The target is an anti-sigma factor antagonist from an unclassified Streptomyces, possibly just one domain of that protein. The site combines two loops with the neighboring helices and mixes acidic and hydrophobic side chains. The binder is a nanobody. Every structure and binding effect described here is computed, not measured.

Target sequence: MANGWTVVEANEEIDIVSAPLVHAAVIRRLAEDHRHFVLDLCSTHFLDSMGLGMIVAVTKRIKTRQGSLRIACSDERLLRVFFLGGLRHIYSFHDSVEQAIAQPPSEEGLAGWPGRRN

Starting nanobody: QVQLVESGGGLVQAGGSLRLSCAASGYDLSGSSTGWYRQAPGKERELVAGIGARSSRTYYADSVKGRFTISRDNAKNTVYLQMNSLKPEDTAVYYCAAPKGNDFDDFYWGQGTQVTVSS

Numbering runs sequentially along each chain and follows no antibody scheme. Mutations are always in the nanobody, and each variant is built on and compared with the incumbent, the best design so far.

At the start, the nanobody's Ser33 in CDR1 hydrogen bonds to the target's Asp48 and Ile16 backbone. Arg57 in CDR2 forms salt bridges with target Glu13 and Asp15, while Pro99, Phe104 and Phe107 in CDR3 gather around target Met50.

Phe104 to His with Phe107 to Thr comes out ahead in the prediction and becomes the incumbent. Phe104 lay across target Ala19, Pro20, His23, Met50, Met54 and Ala57, whereas His104 meets Leu52 and Val56. Thr107 only grazes target Met50, and the Gly101 backbone gains a hydrogen bond to target Ser49. The smaller, more polar pair may let CDR3 settle differently.

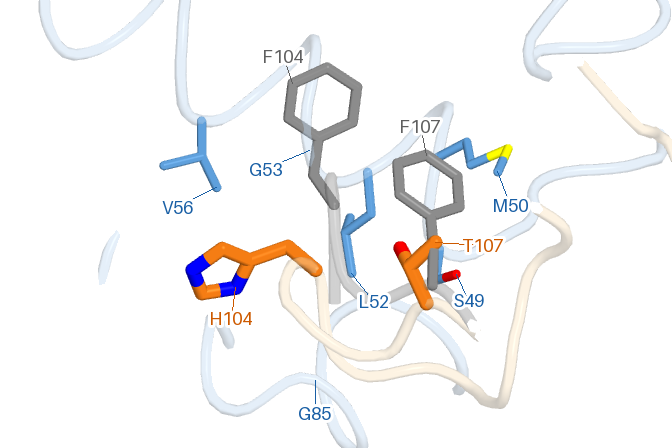
Phe104 to His and Phe107 to Thr near target Met50, Leu52 and Val56, with the old binder overlaid on the new pose, old side chains gray, new ones orange and target residues blue. Each close-up shows one of several predicted models, with close polar atoms joined by dashes; a bond that most other predictions lack is treated as absent in the text.

Ser33 to Gly, Thr34 to Arg, Gly35 to Leu and Asp106 to Asn are together predicted to be very harmful. No reliable pose emerges. Glycine lacks the hydroxyl that Ser33 offers target Asp48, and the larger residues at 34 and 35 may crowd the region beside target Ile16.

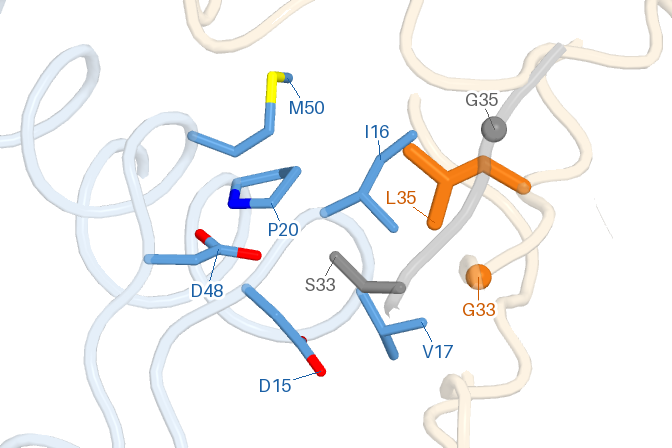
Ser33 to Gly and Gly35 to Leu near target Asp15, Ile16 and Asp48.

Pairing Gly35 to Leu with Arg54 to Asn is predicted to destabilize the complex severely, leaving its arrangement uncertain. Arg54 has no stable contact in this incumbent, so suspicion falls on Leu35, which adds bulk where glycine just reaches target Ile16.

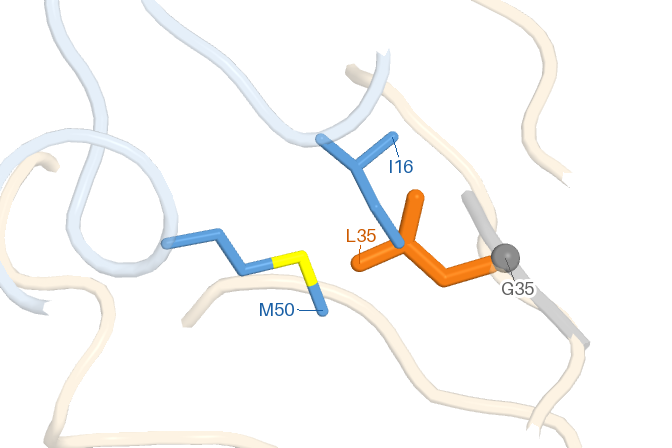
Gly35 to Leu near target Ile16 and Met50, overlaid on the incumbent's pose.

Gly52 to Ser, Ser55 to Gly, Pro99 to Asp and Asp105 to Ala are jointly predicted to be helpful, and all are carried forward. Asp99 gives up proline's contact with target Met50 but hydrogen bonds to the side chain and backbone of Ser49, which may offset the like charge of target Asp48 nearby. Ala105 rests on target Leu84, a hydrophobic partner the aspartate did not engage. His104 now lies against target Phe46, Asp48 and Val81 and makes a backbone hydrogen bond with Ser49. The two CDR2 positions have little contact, and no mutation can be credited alone.

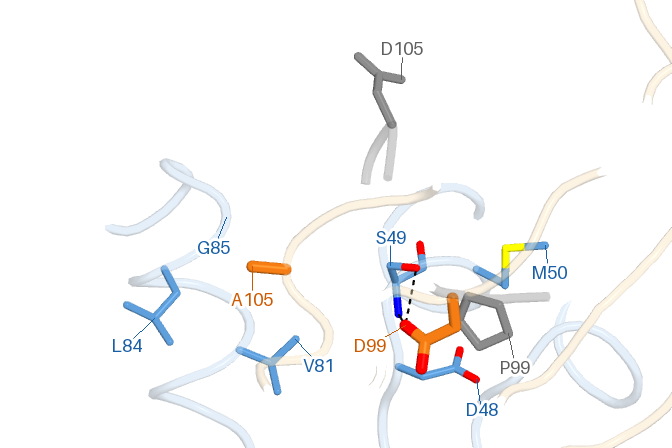
Pro99 to Asp and Asp105 to Ala near target Asp48, Ser49 and Leu84.

Asn102 to Asp is predicted to be harmless but no improvement, so the incumbent stays. Neither CDR3 residue makes lasting contact with the target, which may be why the added charge matters little.

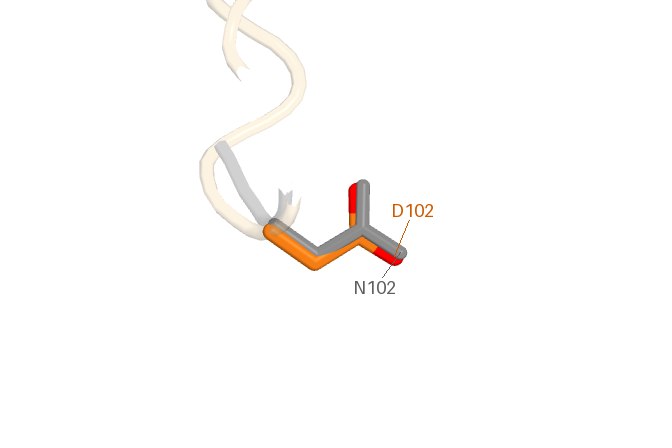
Asn102 to Asp, with no target residue close enough to draw.

With Gly50 to Ala, Ser52 to Tyr, His104 to Phe and Asp106 to Gly, the design comes out far behind in the prediction. It has no dependable pose. Tyrosine may be too large beside target Asp15 and Val17, while the CDR3 mutations alter residues whose backbones bond to target Ser49.

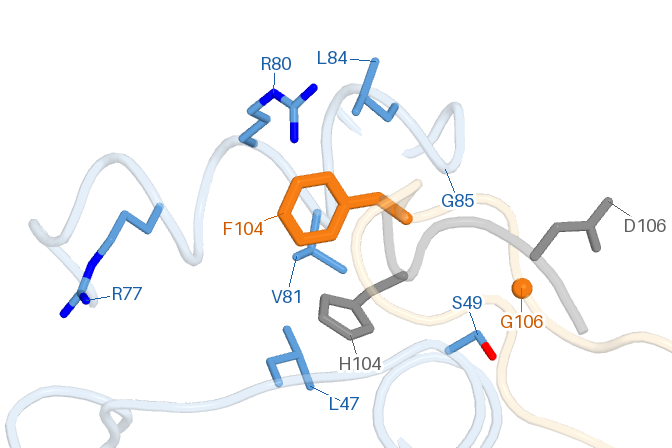
His104 to Phe and Asp106 to Gly near target Ser49, Val81 and Leu84, overlaid on the incumbent's pose.

The combination of Thr58 to Met, Tyr59 to Phe, Asn102 to Glu and Asp103 to Phe is predicted to be harmful. Met58 and Phe59 keep their predecessors' contacts, Glu102 reaches target Phe46, and Phe103 packs against target Arg77 and Val81. His104, however, loses target Phe46, Asp48 and Val81, so the new contacts seem to displace more useful ones.

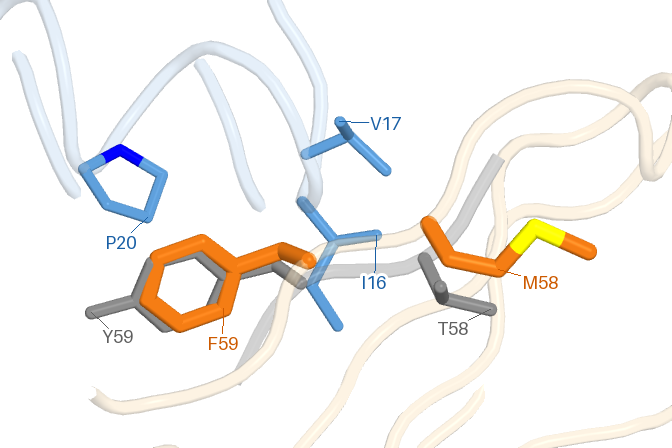
Tyr59 to Phe and Thr58 to Met near target Val17 and Pro20.

Ile51 to Lys, Tyr59 to Phe, Ala98 to Phe and Asp99 to Glu are predicted to destabilize the complex greatly. The longer Glu99 touches target Met50 and remains near Asp48 but loses the Ser49 hydrogen bonds, plausibly keeping the repulsion without the compensation. Lys51 and Phe98 add bulk without gaining contacts.

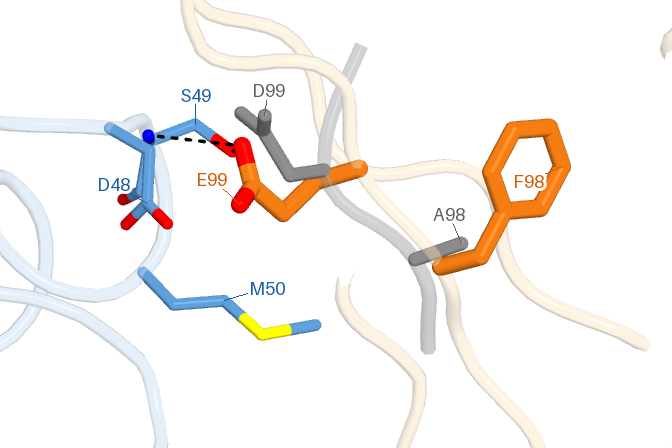
Asp99 to Glu and Ala98 to Phe near target Asp48, Ser49 and Met50.

Arg57 to Phe, on its own, is predicted to be very harmful. The nanobody can no longer be placed with confidence. A neutral ring cannot replace arginine's salt bridges to target Glu13 and Asp15, which suggests that this charge pairing anchors CDR2.

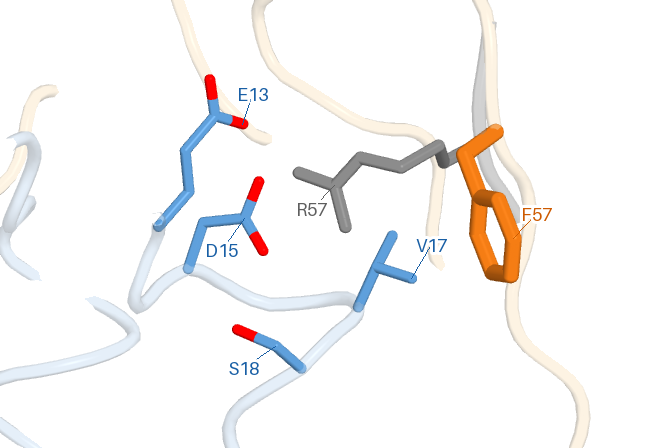
Arg57 to Phe near target Glu13, Asp15 and Val17, overlaid on the incumbent's pose.

Gly101 to Ser is predicted to stabilize the complex and joins the incumbent. Neither residue holds a consistent target contact here, so the contacts do not explain the gain. Serine may restrain the flexible CDR3 loop.

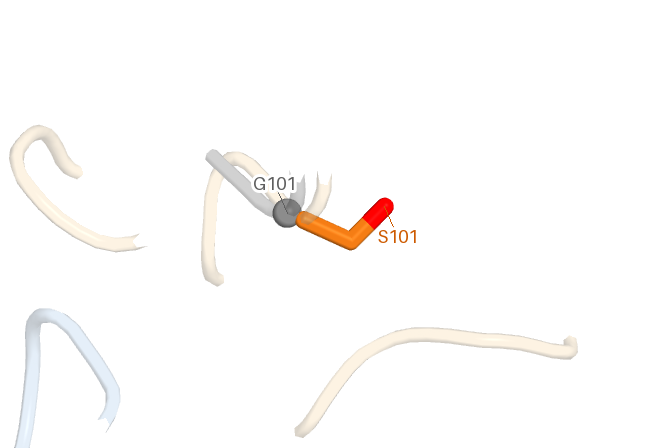
Gly101 to Ser, with no target residue close enough to draw.

Gly50 to Ser plus Ala97 to Leu falls far behind in the prediction. Ser50 gains packing against target Ile16 and Val17 and a hydrogen bond to the Ile16 backbone, while Leu97 still only brushes target Met50. Ser33 loses target Ile16 and His104 loses target Val81, so the added volume may shift the interface.

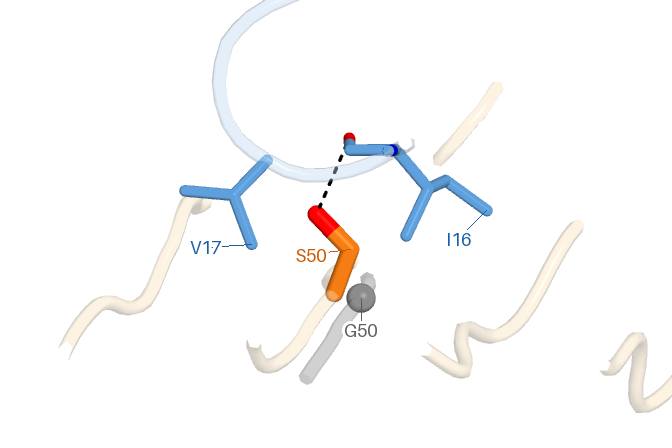
Gly50 to Ser near target Ile16 and Val17.

For Gly35 to Val with Tyr59 to Ile, the predicted harm is large. The pose is unresolved. Position 35 again gains bulk near target Ile16, and isoleucine removes the flat ring covering target Val17 and Pro20; either could be responsible.

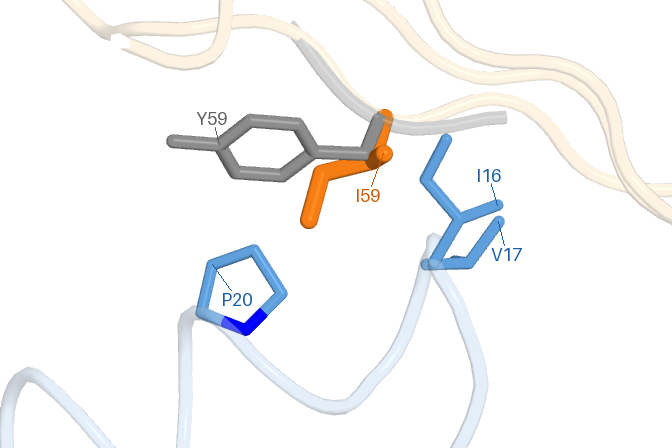
Tyr59 to Ile near target Val17 and Pro20, overlaid on the incumbent's pose.

Arg57 to Tyr, His104 to Tyr, Asp106 to Gly and Thr107 to Leu come out far behind in the prediction. No convincing complex forms. Losing the Arg57 salt bridges may suffice, and leucine also lacks the hydroxyl of Thr107, which hydrogen bonds to target Ser49 in the incumbent.

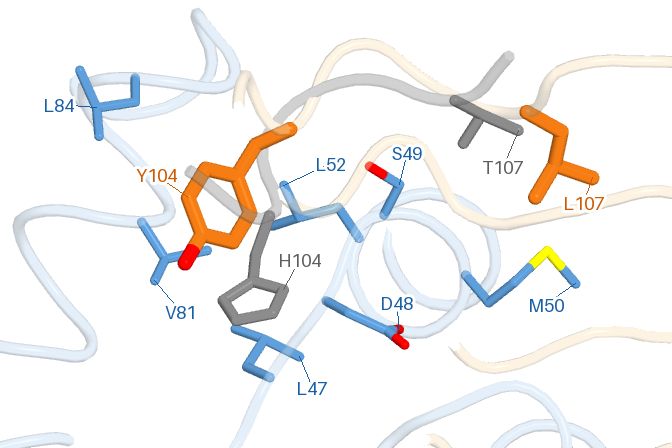
His104 to Tyr and Thr107 to Leu near target Asp48, Ser49 and Val81.

Ala97 to Arg, at the base of CDR3, is predicted to be strongly destabilizing. Arginine packs against target Met50, which alanine hardly reaches, but Asp99 loses its bond to the target's Ser49 backbone and His104 leaves target Phe46 and Asp48. A long side chain here seems to push the loop out of place.

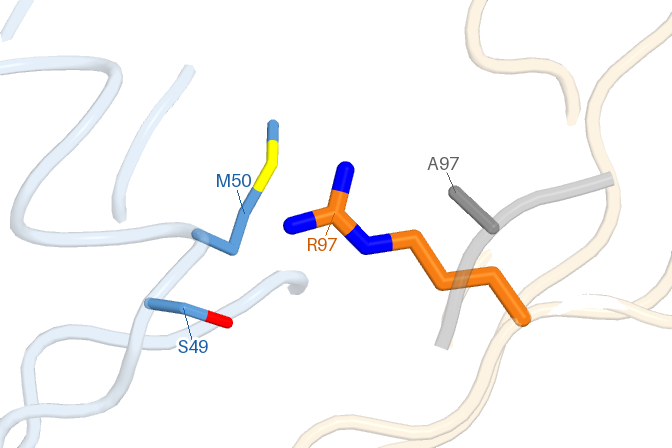
Ala97 to Arg near target Ser49 and Met50.

A variant carrying Ser52 to Arg, Thr58 to Ala, Tyr59 to Thr and Asp106 to Glu comes out far behind in the prediction. Its pose is unreliable. Arginine might complement target Asp15 but may not fit at position 52, and threonine is probably too short to span target Val17 and Pro20.

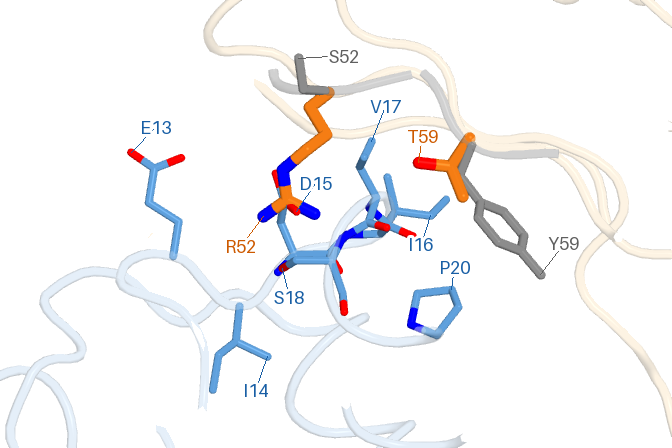
Ser52 to Arg and Tyr59 to Thr near target Asp15, Val17 and Pro20, overlaid on the incumbent's pose.

Asp28 to Thr, Asn102 to Ser, His104 to Phe and Ala105 to Asp are predicted to be very harmful together. Phe104 contacts target Leu47, Asp48 and Val81 but loses Phe46, and the backbone bonds from positions 104 and 106 to target Ser49 disappear. Asp105 leaves target Leu84, as might be expected of a charged group beside leucine. Positions 28 and 102 stay out of contact.

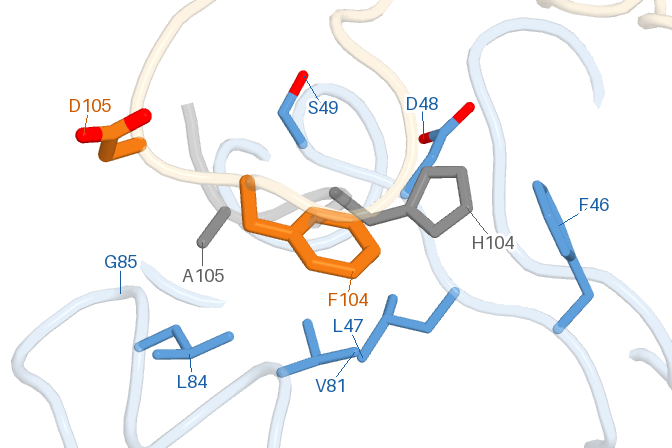
His104 to Phe and Ala105 to Asp near target Phe46, Ser49 and Leu84.

The prediction puts Arg57 to His, Asp99 to Ala, His104 to Met and Asp106 to Asn far behind. His57 forms no salt bridges, Ala99 trades the bonds to target Ser49 for contact with Met50, and Met104 packs nearby without histidine's backbone bond. Asn106 keeps its backbone bond to target Ser49. The added hydrophobic contact apparently cannot replace the polar links.

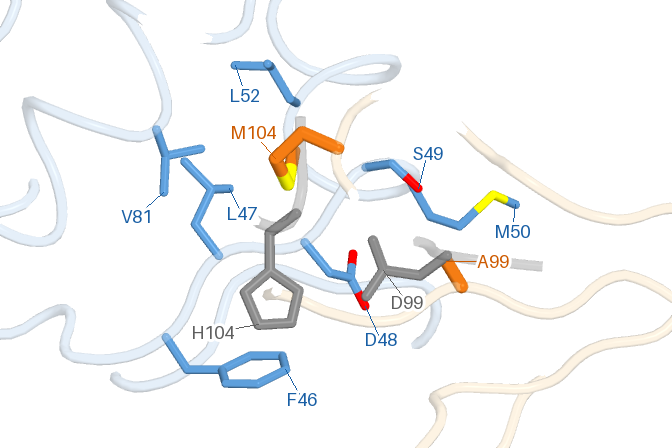
His104 to Met and Asp99 to Ala near target Asp48, Ser49 and Met50.

Asp99 to His with Thr107 to His is predicted to destabilize the complex considerably. His99 removes the like-charge pairing with target Asp48 and keeps a bond to Ser49, though not to its backbone. His107 loses threonine's hydrogen bond, and His104 loses target Phe46, Asp48 and its Ser49 bond. The two rings may be too bulky for this polar cluster.

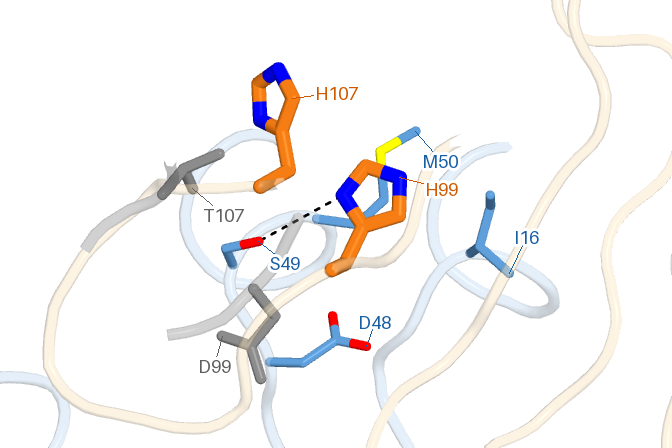
Asp99 to His and Thr107 to His near target Asp48, Ser49 and Met50.

The best design overall carries Gly52 to Ser, Ser55 to Gly, Pro99 to Asp, Gly101 to Ser, Phe104 to His, Asp105 to Ala and Phe107 to Thr. It comes out far ahead of the start in the prediction, with moderate confidence in the modelled interface.

Final nanobody: QVQLVESGGGLVQAGGSLRLSCAASGYDLSGSSTGWYRQAPGKERELVAGISARGSRTYYADSVKGRFTISRDNAKNTVYLQMNSLKPEDTAVYYCAADKSNDHADTYWGQGTQVTVSS

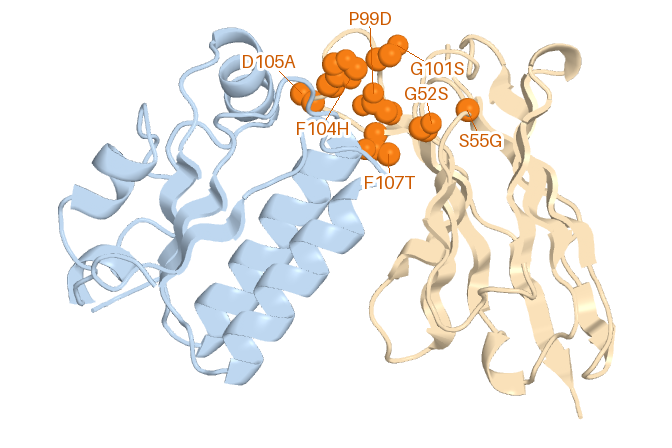
The final complex, with the target pale blue, the nanobody pale orange and side chains that differ from the start as orange spheres.

The predictions favor positive charge facing target Glu13 and Asp15, above all from Arg57, with Arg54 also reaching Glu13. They favor hydrophobic cover for target Ile16, Val17 and Pro20, supplied by the nanobody's Tyr37, Leu47 and Tyr59, and a small hydroxyl at position 33 for target Asp48. Around target Ser49 they favor hydrogen bonds from Asp99, Thr107 and the backbones of His104 and Asp106. His104 also packs against target Phe46 and Val81, Ala105 gives target Leu84 a small nonpolar partner, and serine is preferred to glycine at 101.

The predictions disfavor losing the charge at nanobody position 57, enlarging Ala97, and gaining packing at the expense of the bonds to target Ser49. Added bulk at positions 35 and 50 also looks unfavorable, though it is only tested alongside other mutations.